User: The target is a DUF1476 domain-containing protein from Alphaproteobacteria.

Target sequence: MSSFEKREEGFEKKFALDEEQRFKAFARRNKLLGLWAAEKLGLSGDGAAAYAKDVVTADFEESGDGDVLRKVTRDLADKGVSEQDIRVKMDELMAEAAAQVKAGT

Starting minibinder: SSEETSEEILEAIKRLKNMSPEDAIAERQRLIARVSSLLSSGQASAMSSFDLSEVDYDLFENENGETFLNLYILLSLIKRAKAQ

Structure prediction before any mutation:
Amino acid sequence: MSSFEKREEGFEKKFALDEEQRFKAFARRNKLLGLWAAEKLGLSGDGAAAYAKDVVTADFEESGDGDVLRKVTRDLADKGVSEQDIRVKMDELMAEAAAQVKAGT
Amino acid sequence: SSEETSEEILEAIKRLKNMSPEDAIAERQRLIARVSSLLSSGQASAMSSFDLSEVDYDLFENENGETFLNLYILLSLIKRAKAQ
């Protein structure tokens, strides 16, 4: 195995670790958003947990944050919550999620 | 071909639920490396036929750690590849 091949393996492991932290924060942000929206929907306990899982997995139906944003906007359409309110909340939760991942929680 | 690669990876994802925890971890890490390599080598189109709607999202387990995270990472990389 050449030194370039070893370096590429190290790069892939390092890149996966960097990707791991970033994706962990995105997944946590979406979970937190789901729990926040579940409260607006009047869900609690297992119902809130199930909704939050649905929000996390919505990210894979289309590209980008548009899938999550579209789902939550649609689900809260009659709850007095605008798309802009949700965008602001997502920004706040992104910072919180990143802090939690960095702290190991 | 794109169809062949996409189907191979999808079937590998579907088999994860029938593997031991240790085997499933290793297989997901192998698939992550494979998709990462396609992205880094400019071969993202190999994933263009992958249908994310066919993934069994019950594989998103609770906080049993790496299984949940590694599947999220793999699917996010596939989504990125499809967007290219």

Model: All structures and binding effects here are computed rather than measured, so they may be mistaken.

User: S76V+K79H changes the binder's fourth helix, whose contacts are unknown because the starting design has no reliable docking position. Gain, loss or no change?

Model: A predicted loss. The mutant cannot be placed reliably either, so contacts offer no explanation. The starting design remains the parent sequence.

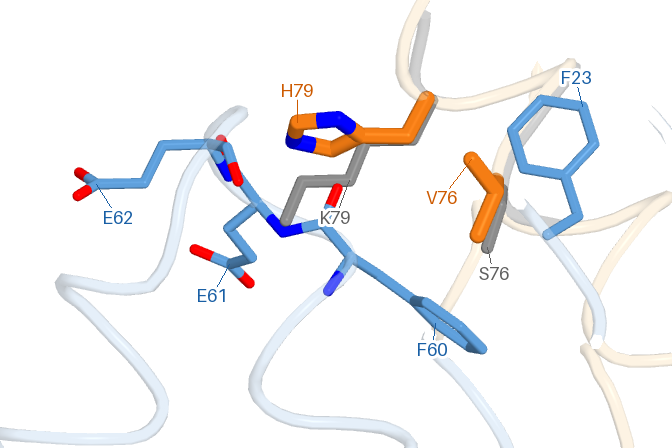
S76V+K79H near target Phe23, Phe60, Glu61 and Glu62, with the parent overlaid on the mutant's pose, old side chains gray, new ones orange and target residues blue. These views use one predicted model apiece and draw its polar contacts as dashes; only those that persist from model to model count as bonds in the text.

User: Would you expect G65E, replacing a glycine in that same unplaced helix, to help the binder engage the target?

Model: Yes, it is predicted to help greatly. The binder now docks, with Glu65 forming a salt bridge to target Arg28. That charge pair probably anchors it, and glutamate also favors a helix more than glycine does. This becomes the parent sequence.

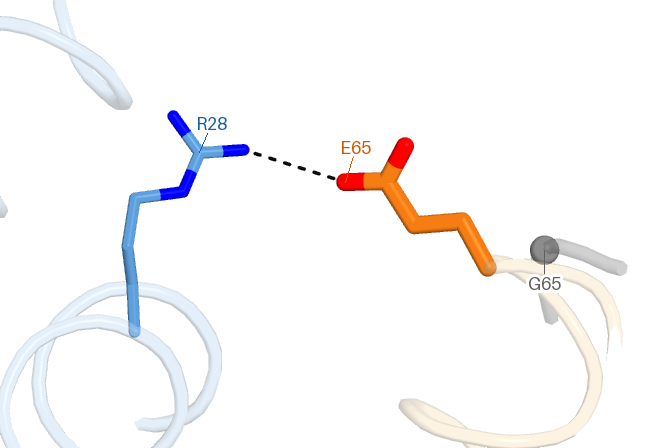
G65E beside target Arg28.

User: Binder Ser36, in the second helix, and Glu54, in a loop, have no consistent target partners. Does S36E+E54K weaken or strengthen the association?

Model: Neither, in the prediction. The new side chains also find no lasting partner, which probably makes their charges unimportant. The parent sequence stays.

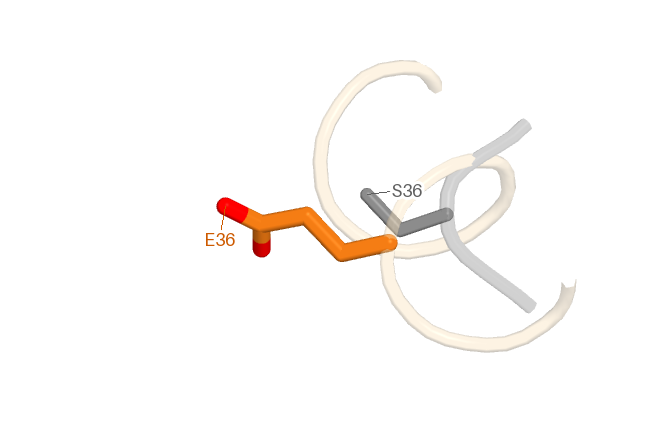
S36E, with no target residue near enough to show.

User: Binder loop residue Leu52 rests on target Phe60, and Leu69, in the fourth helix, on target Phe23 and Lys24. Say whether L52M+L69F hurts or helps binding.

Model: It is predicted to help, and both mutations are kept. Met52 still meets target Phe60, while Phe69 lies against target Lys24 and Ala27. The ring may cover their nonpolar carbons better, or flexible methionine may fit better; the effects cannot be separated.

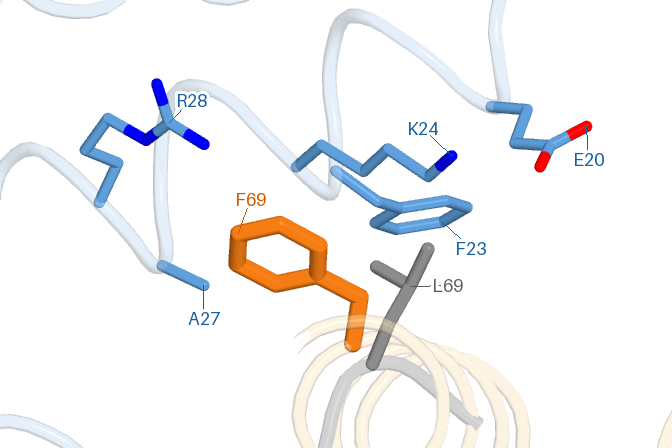
L69F among target Glu20, Phe23, Lys24, Ala27 and Arg28.

User: Asp58 in the binder's loop forms a salt bridge with target Lys53. Does D58P improve binding, or is it a liability?

Model: It is a severe predicted liability and is dropped. The binder no longer docks reliably. Proline removes the negative charge and restricts the backbone, and either could unsettle the loop.

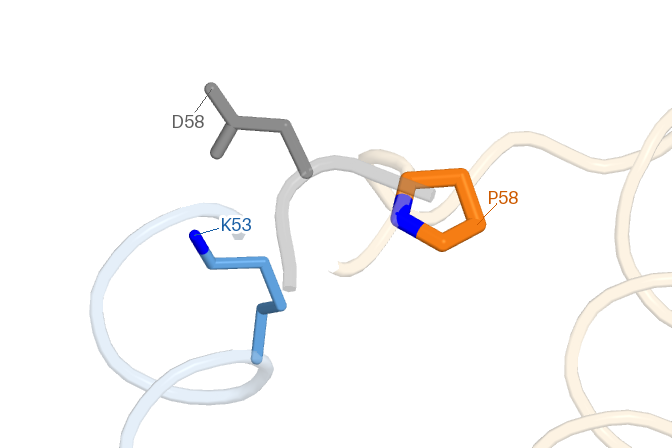
D58P beside target Lys53, with the mutant overlaid on the parent's pose.

User: In the binder's fourth helix, Phe69 contacts target Lys24 and Ala27, and Lys79 hydrogen-bonds to the backbone of target Asp59. Would F69W+K79G tighten or loosen the grip?

Model: Loosen it greatly, as modelled, so the parent sequence stands. The binder shifts: Trp69 moves to target Lys31 and Val56, Gly79 disengages, and the loop loses packing against target Lys53 and Thr57, which binder Phe68 now meets. Tryptophan may be too bulky for the original site, while glycine gives up the hydrogen bond and may destabilize the helix.

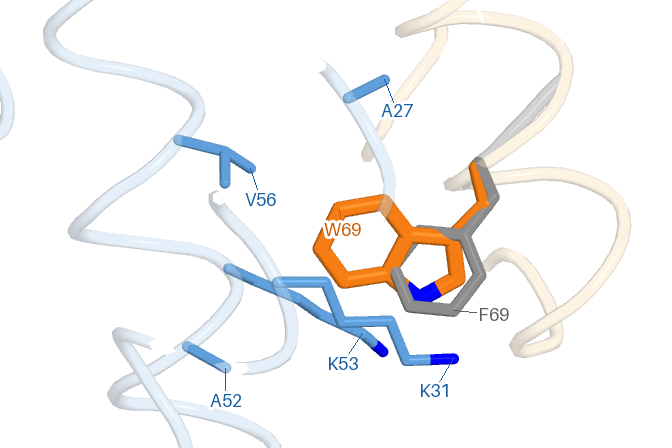
F69W near target Ala27, Lys31, Lys53 and Val56, with the parent overlaid on the mutant's pose.

User: Binder loop residue Tyr57 touches target Thr57, Phe60 and Glu61, and hydrogen-bonds to that phenylalanine's backbone. Binder Ser76 meets target Phe23. Gain, loss or no change from Y57F+S76T?

Model: A predicted loss, so neither is kept. Thr76 still meets target Phe23, but Phe57 loses the hydrogen bond and the contact with target Glu61. New bonds elsewhere to target Glu62 apparently do not compensate. The missing hydroxyl could matter, as could threonine's branching within a helix.

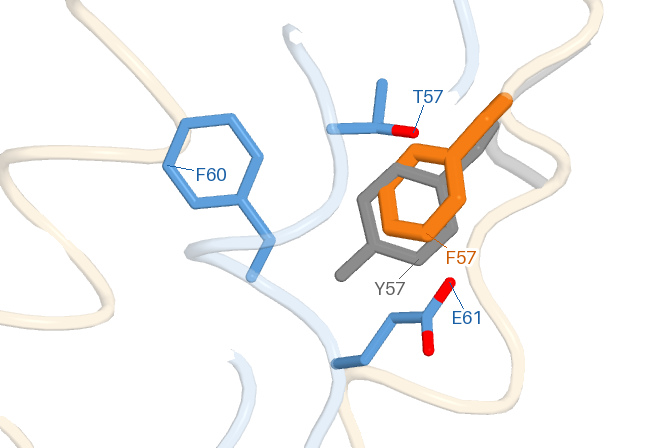
Y57F beside target Thr57, Phe60 and Glu61.

User: In the binder's loop, Met52 touches target Phe60, and the binder's own Phe60 lies against target Lys53 and Thr57. Would you expect M52Y+F60N to help engagement?

Model: No, it is expected to hinder it badly, and is discarded. Tyr52 retains target Phe60, but Asn60 loses its hold, and binder Tyr57 and Leu59 now meet target Lys53. Position 60 may need a nonpolar side chain, though the bulkier Tyr52 could also contribute.

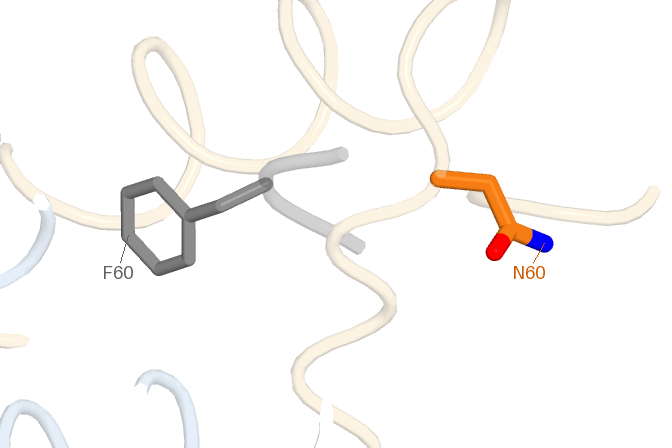
F60N, with the parent overlaid on the mutant's pose and no target residue close enough to show.

User: Binder Tyr57 lies against target Thr57, Phe60 and Glu61, and binder Phe69 against target Lys24 and Ala27. Does Y57R+F69D weaken or strengthen the association?

Model: It weakens the predicted association sharply, leaving the parent sequence unchanged. Arg57 keeps only target Thr57, and Asp69 loses target Ala27 while forming a salt bridge to target Arg28. New charge pairs seem a poor substitute for aromatic packing here.

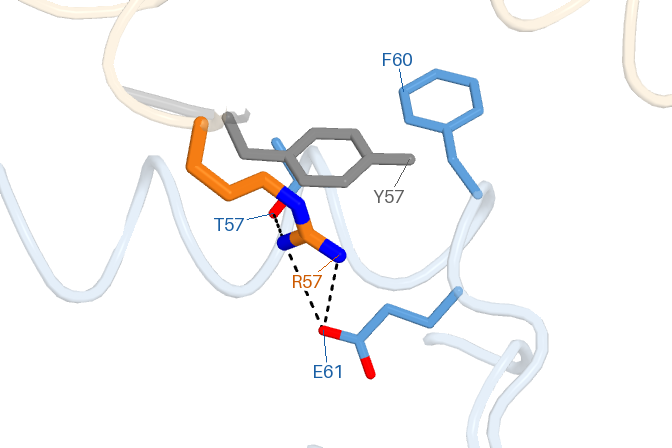
Y57R near target Thr57, Phe60 and Glu61.

User: Binder loop residue Glu61 leans on target Lys53 and pairs with its charge, while Phe68, in the fourth helix, contacts target Val56. Does E61K+F68I hurt or help?

Model: It hurts predicted binding and is not retained. Lys61 only grazes target Lys53, and Ile68 hardly reaches target Val56. Reversing the charge removes a salt bridge, and the smaller isoleucine probably leaves a gap.

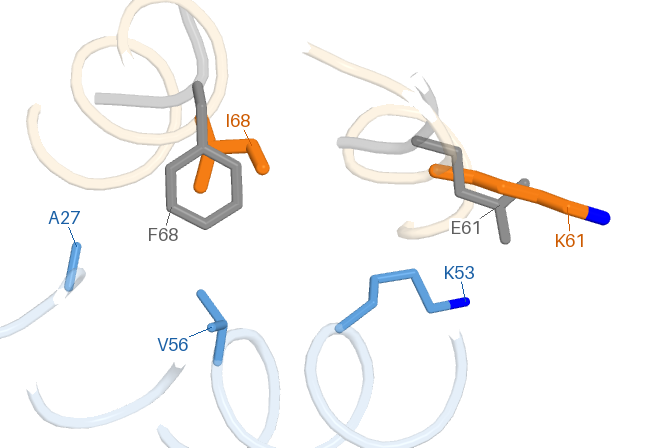
E61K+F68I near target Ala27, Lys53 and Val56.

User: Binder Phe60 sits against target Lys53 and Thr57, and binder Phe69 against target Lys24 and Ala27. Is F60W+F69Y an improvement or a liability?

Model: A predicted liability, so the parent sequence holds. Trp60 additionally reaches target Val56 and Phe60, and Tyr69 hydrogen-bonds to target Arg28, but binder Glu61 loses its packing against target Lys53. The contacts do not clearly explain the result; the larger side chains may crowd the interface.

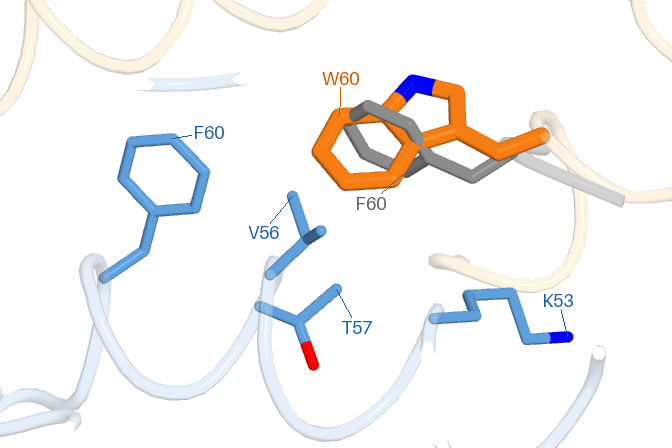
F60W among target Lys53, Val56, Thr57 and Phe60.

User: Binder Glu61 forms a salt bridge with target Lys53, while Glu66, in the fourth helix, has no regular partner. Would E61D+E66Q tighten or loosen the grip?

Model: Neither, by the prediction, and the parent sequence stays. Asp61 preserves the salt bridge, and Gln66 just brushes target Lys24. Charge seems to matter more than length at position 61.

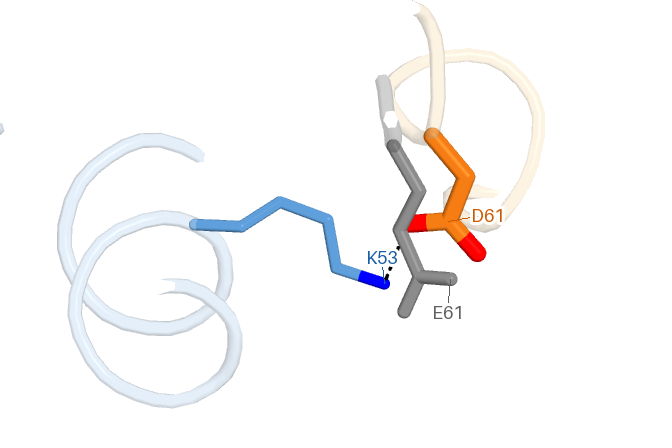
E61D beside target Lys53.

User: Gln43, in the binder's third helix, makes no persistent contact, and binder Phe60 rests against target Lys53 and Thr57. Gain, loss or no change from Q43R+F60L?

Model: A predicted gain, and both join the parent sequence. Arg43 has no lasting partner, and Leu60 only skims target Lys53, Val56 and Thr57. Elsewhere, binder Glu61 now meets target Ala50, and binder Lys82 forms a salt bridge with target Glu62. A smaller nonpolar residue may let its neighbors settle, although Arg43 could contribute indirectly.

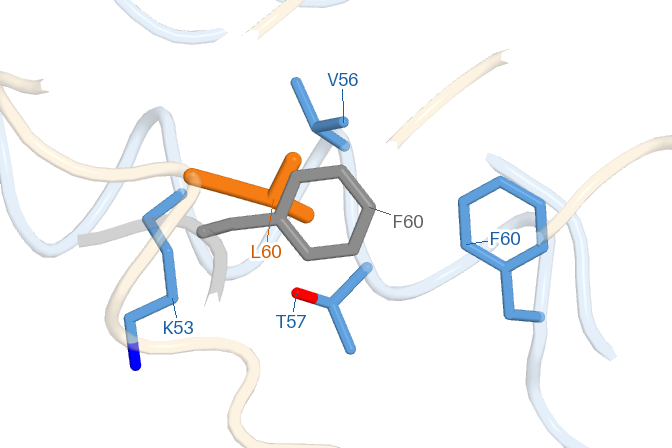
F60L near target Lys53, Val56, Thr57 and Phe60.

User: Binder Phe68 now nestles against target Ala27, Lys31 and Val56. Would you expect F68Y to help engagement?

Model: No, predicted engagement seems unaffected, so Phe68 stays. Tyr68 keeps those contacts and hydrogen-bonds to the backbone of target Ala27. That bond may only repay the cost of taking the hydroxyl out of water.

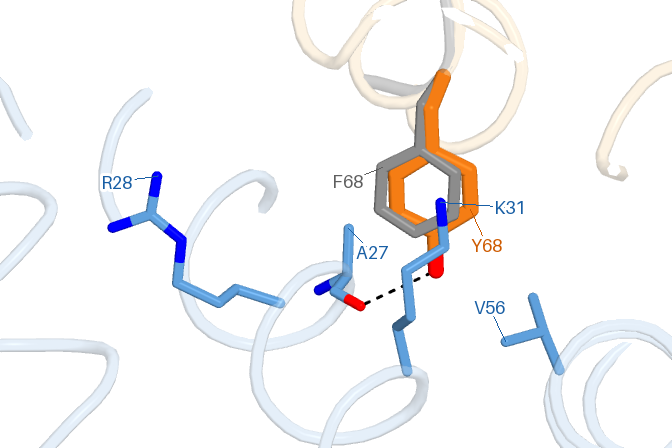
F68Y among target Ala27, Arg28, Lys31 and Val56.

User: Binder Met52 touches target Phe60 and Glu62, and its backbone hydrogen-bonds to the latter. Leu77, in the binder's fourth helix, meets target Phe23. Does M52L+L77V weaken or strengthen the association?

Model: It greatly weakens the modelled association and is dropped. Leu52 scarcely reaches either partner and loses the hydrogen bond, while Val77 still meets target Phe23. Packing against target Ala27 and Ala50 also disappears. Methionine's reach may matter, consistent with the earlier gain, but valine also suits helices less well than leucine.

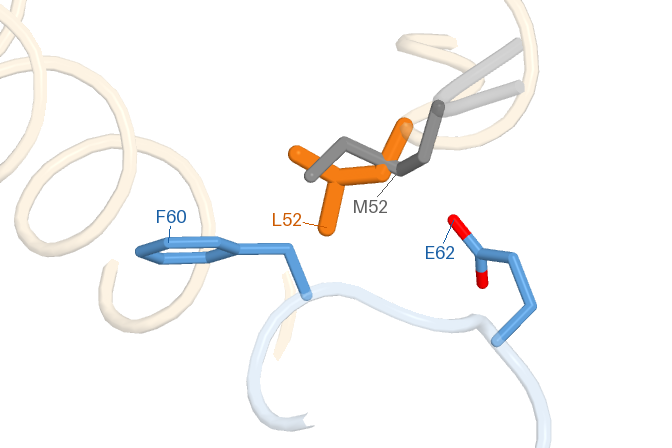
M52L beside target Phe60 and Glu62.

User: Binder Tyr57 now contacts target Thr57 and Phe60, and Ile73, in the fourth helix, target Phe23. Say whether Y57F+I73R hurts or helps.

Model: It is predicted to hurt badly, so neither is kept. Both positions retain their partners, but binder Tyr72 loses its hydrogen bond to target Asp59. Charged arginine may suit the nonpolar patch poorly, though Y57F also appears in an earlier loss and could share responsibility.

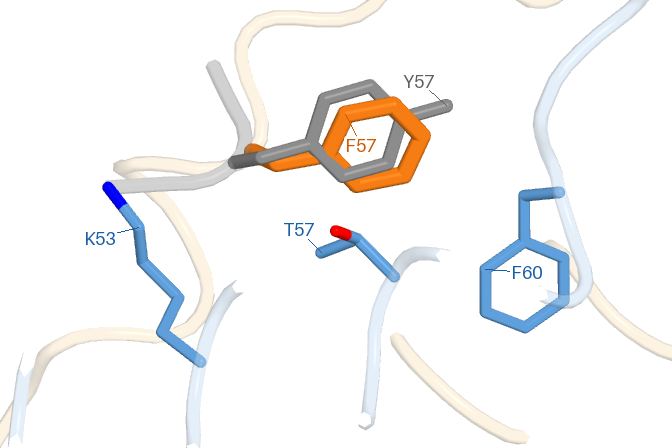
Y57F near target Lys53, Thr57 and Phe60.

User: Leu60 in the binder's loop makes only glancing contact with target Lys53, Val56 and Thr57. Does L60P improve binding, or is it a liability?

Model: A major predicted liability, so Leu60 stays. Reliable docking disappears, as with D58P. Even a lightly contacting residue may need a backbone shape that proline cannot adopt.

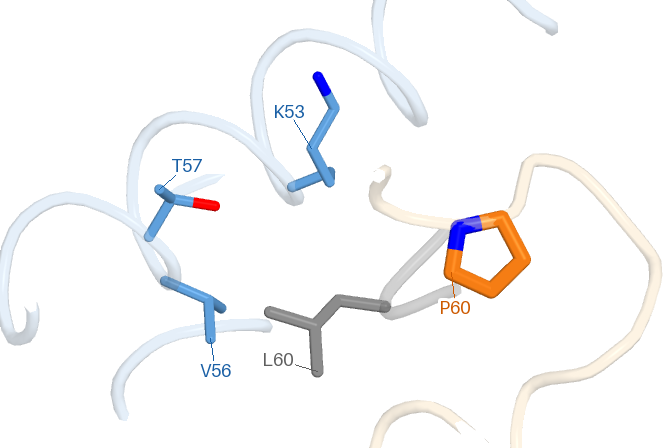
L60P near target Lys53, Val56 and Thr57, with the mutant overlaid on the parent's pose.

User: Which design comes out best, and what does this target want from a binder?

Model: The best carries Q43R+L52M+F60L+G65E+L69F. It is predicted to bind far better than the start, with a confidently modelled interface.

Final sequence: SSEETSEEILEAIKRLKNMSPEDAIAERQRLIARVSSLLSSGRASAMSSFDMSEVDYDLLENENEETFFNLYILLSLIKRAKAQ

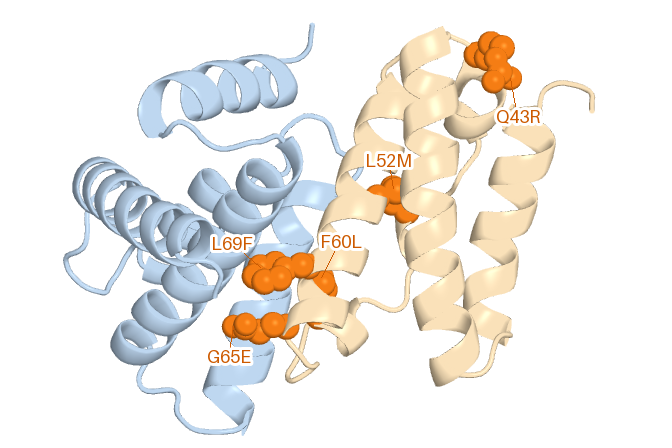
The final complex, with the target pale blue, the binder pale orange and side chains that differ from the start as orange spheres.

User: Which features do the predictions favor?

Model: They favor acidic binder residues facing the target's positive charges: Glu65 at Arg28, the clearest individual gain, and Asp58 plus an acid at position 61 near Lys53.

Along the binder's fourth helix, they favor Phe or Tyr at 68 and Phe at 69 around target Ala27, with nonpolar Ile73 and Leu77 over target Phe23. Binder Tyr72, never mutated, combines ring packing with hydrogen bonds to target Asn30 and Asp59. Binder Lys79, Arg80 and Lys82 reach the target's Asp59 backbone, Glu19 and Glu62, respectively. In the binder's loop, the predictions favor Met52 and Tyr57 against target Phe60, and leucine at position 60.

They disfavor proline at binder positions 58 and 60. Less certainly, because these mutations come in pairs, they disfavor charges replacing the packing residues at 57, 69 and 73, lysine at 61, and tryptophan at 60 or 69. An added contact alone does not ensure better predicted binding.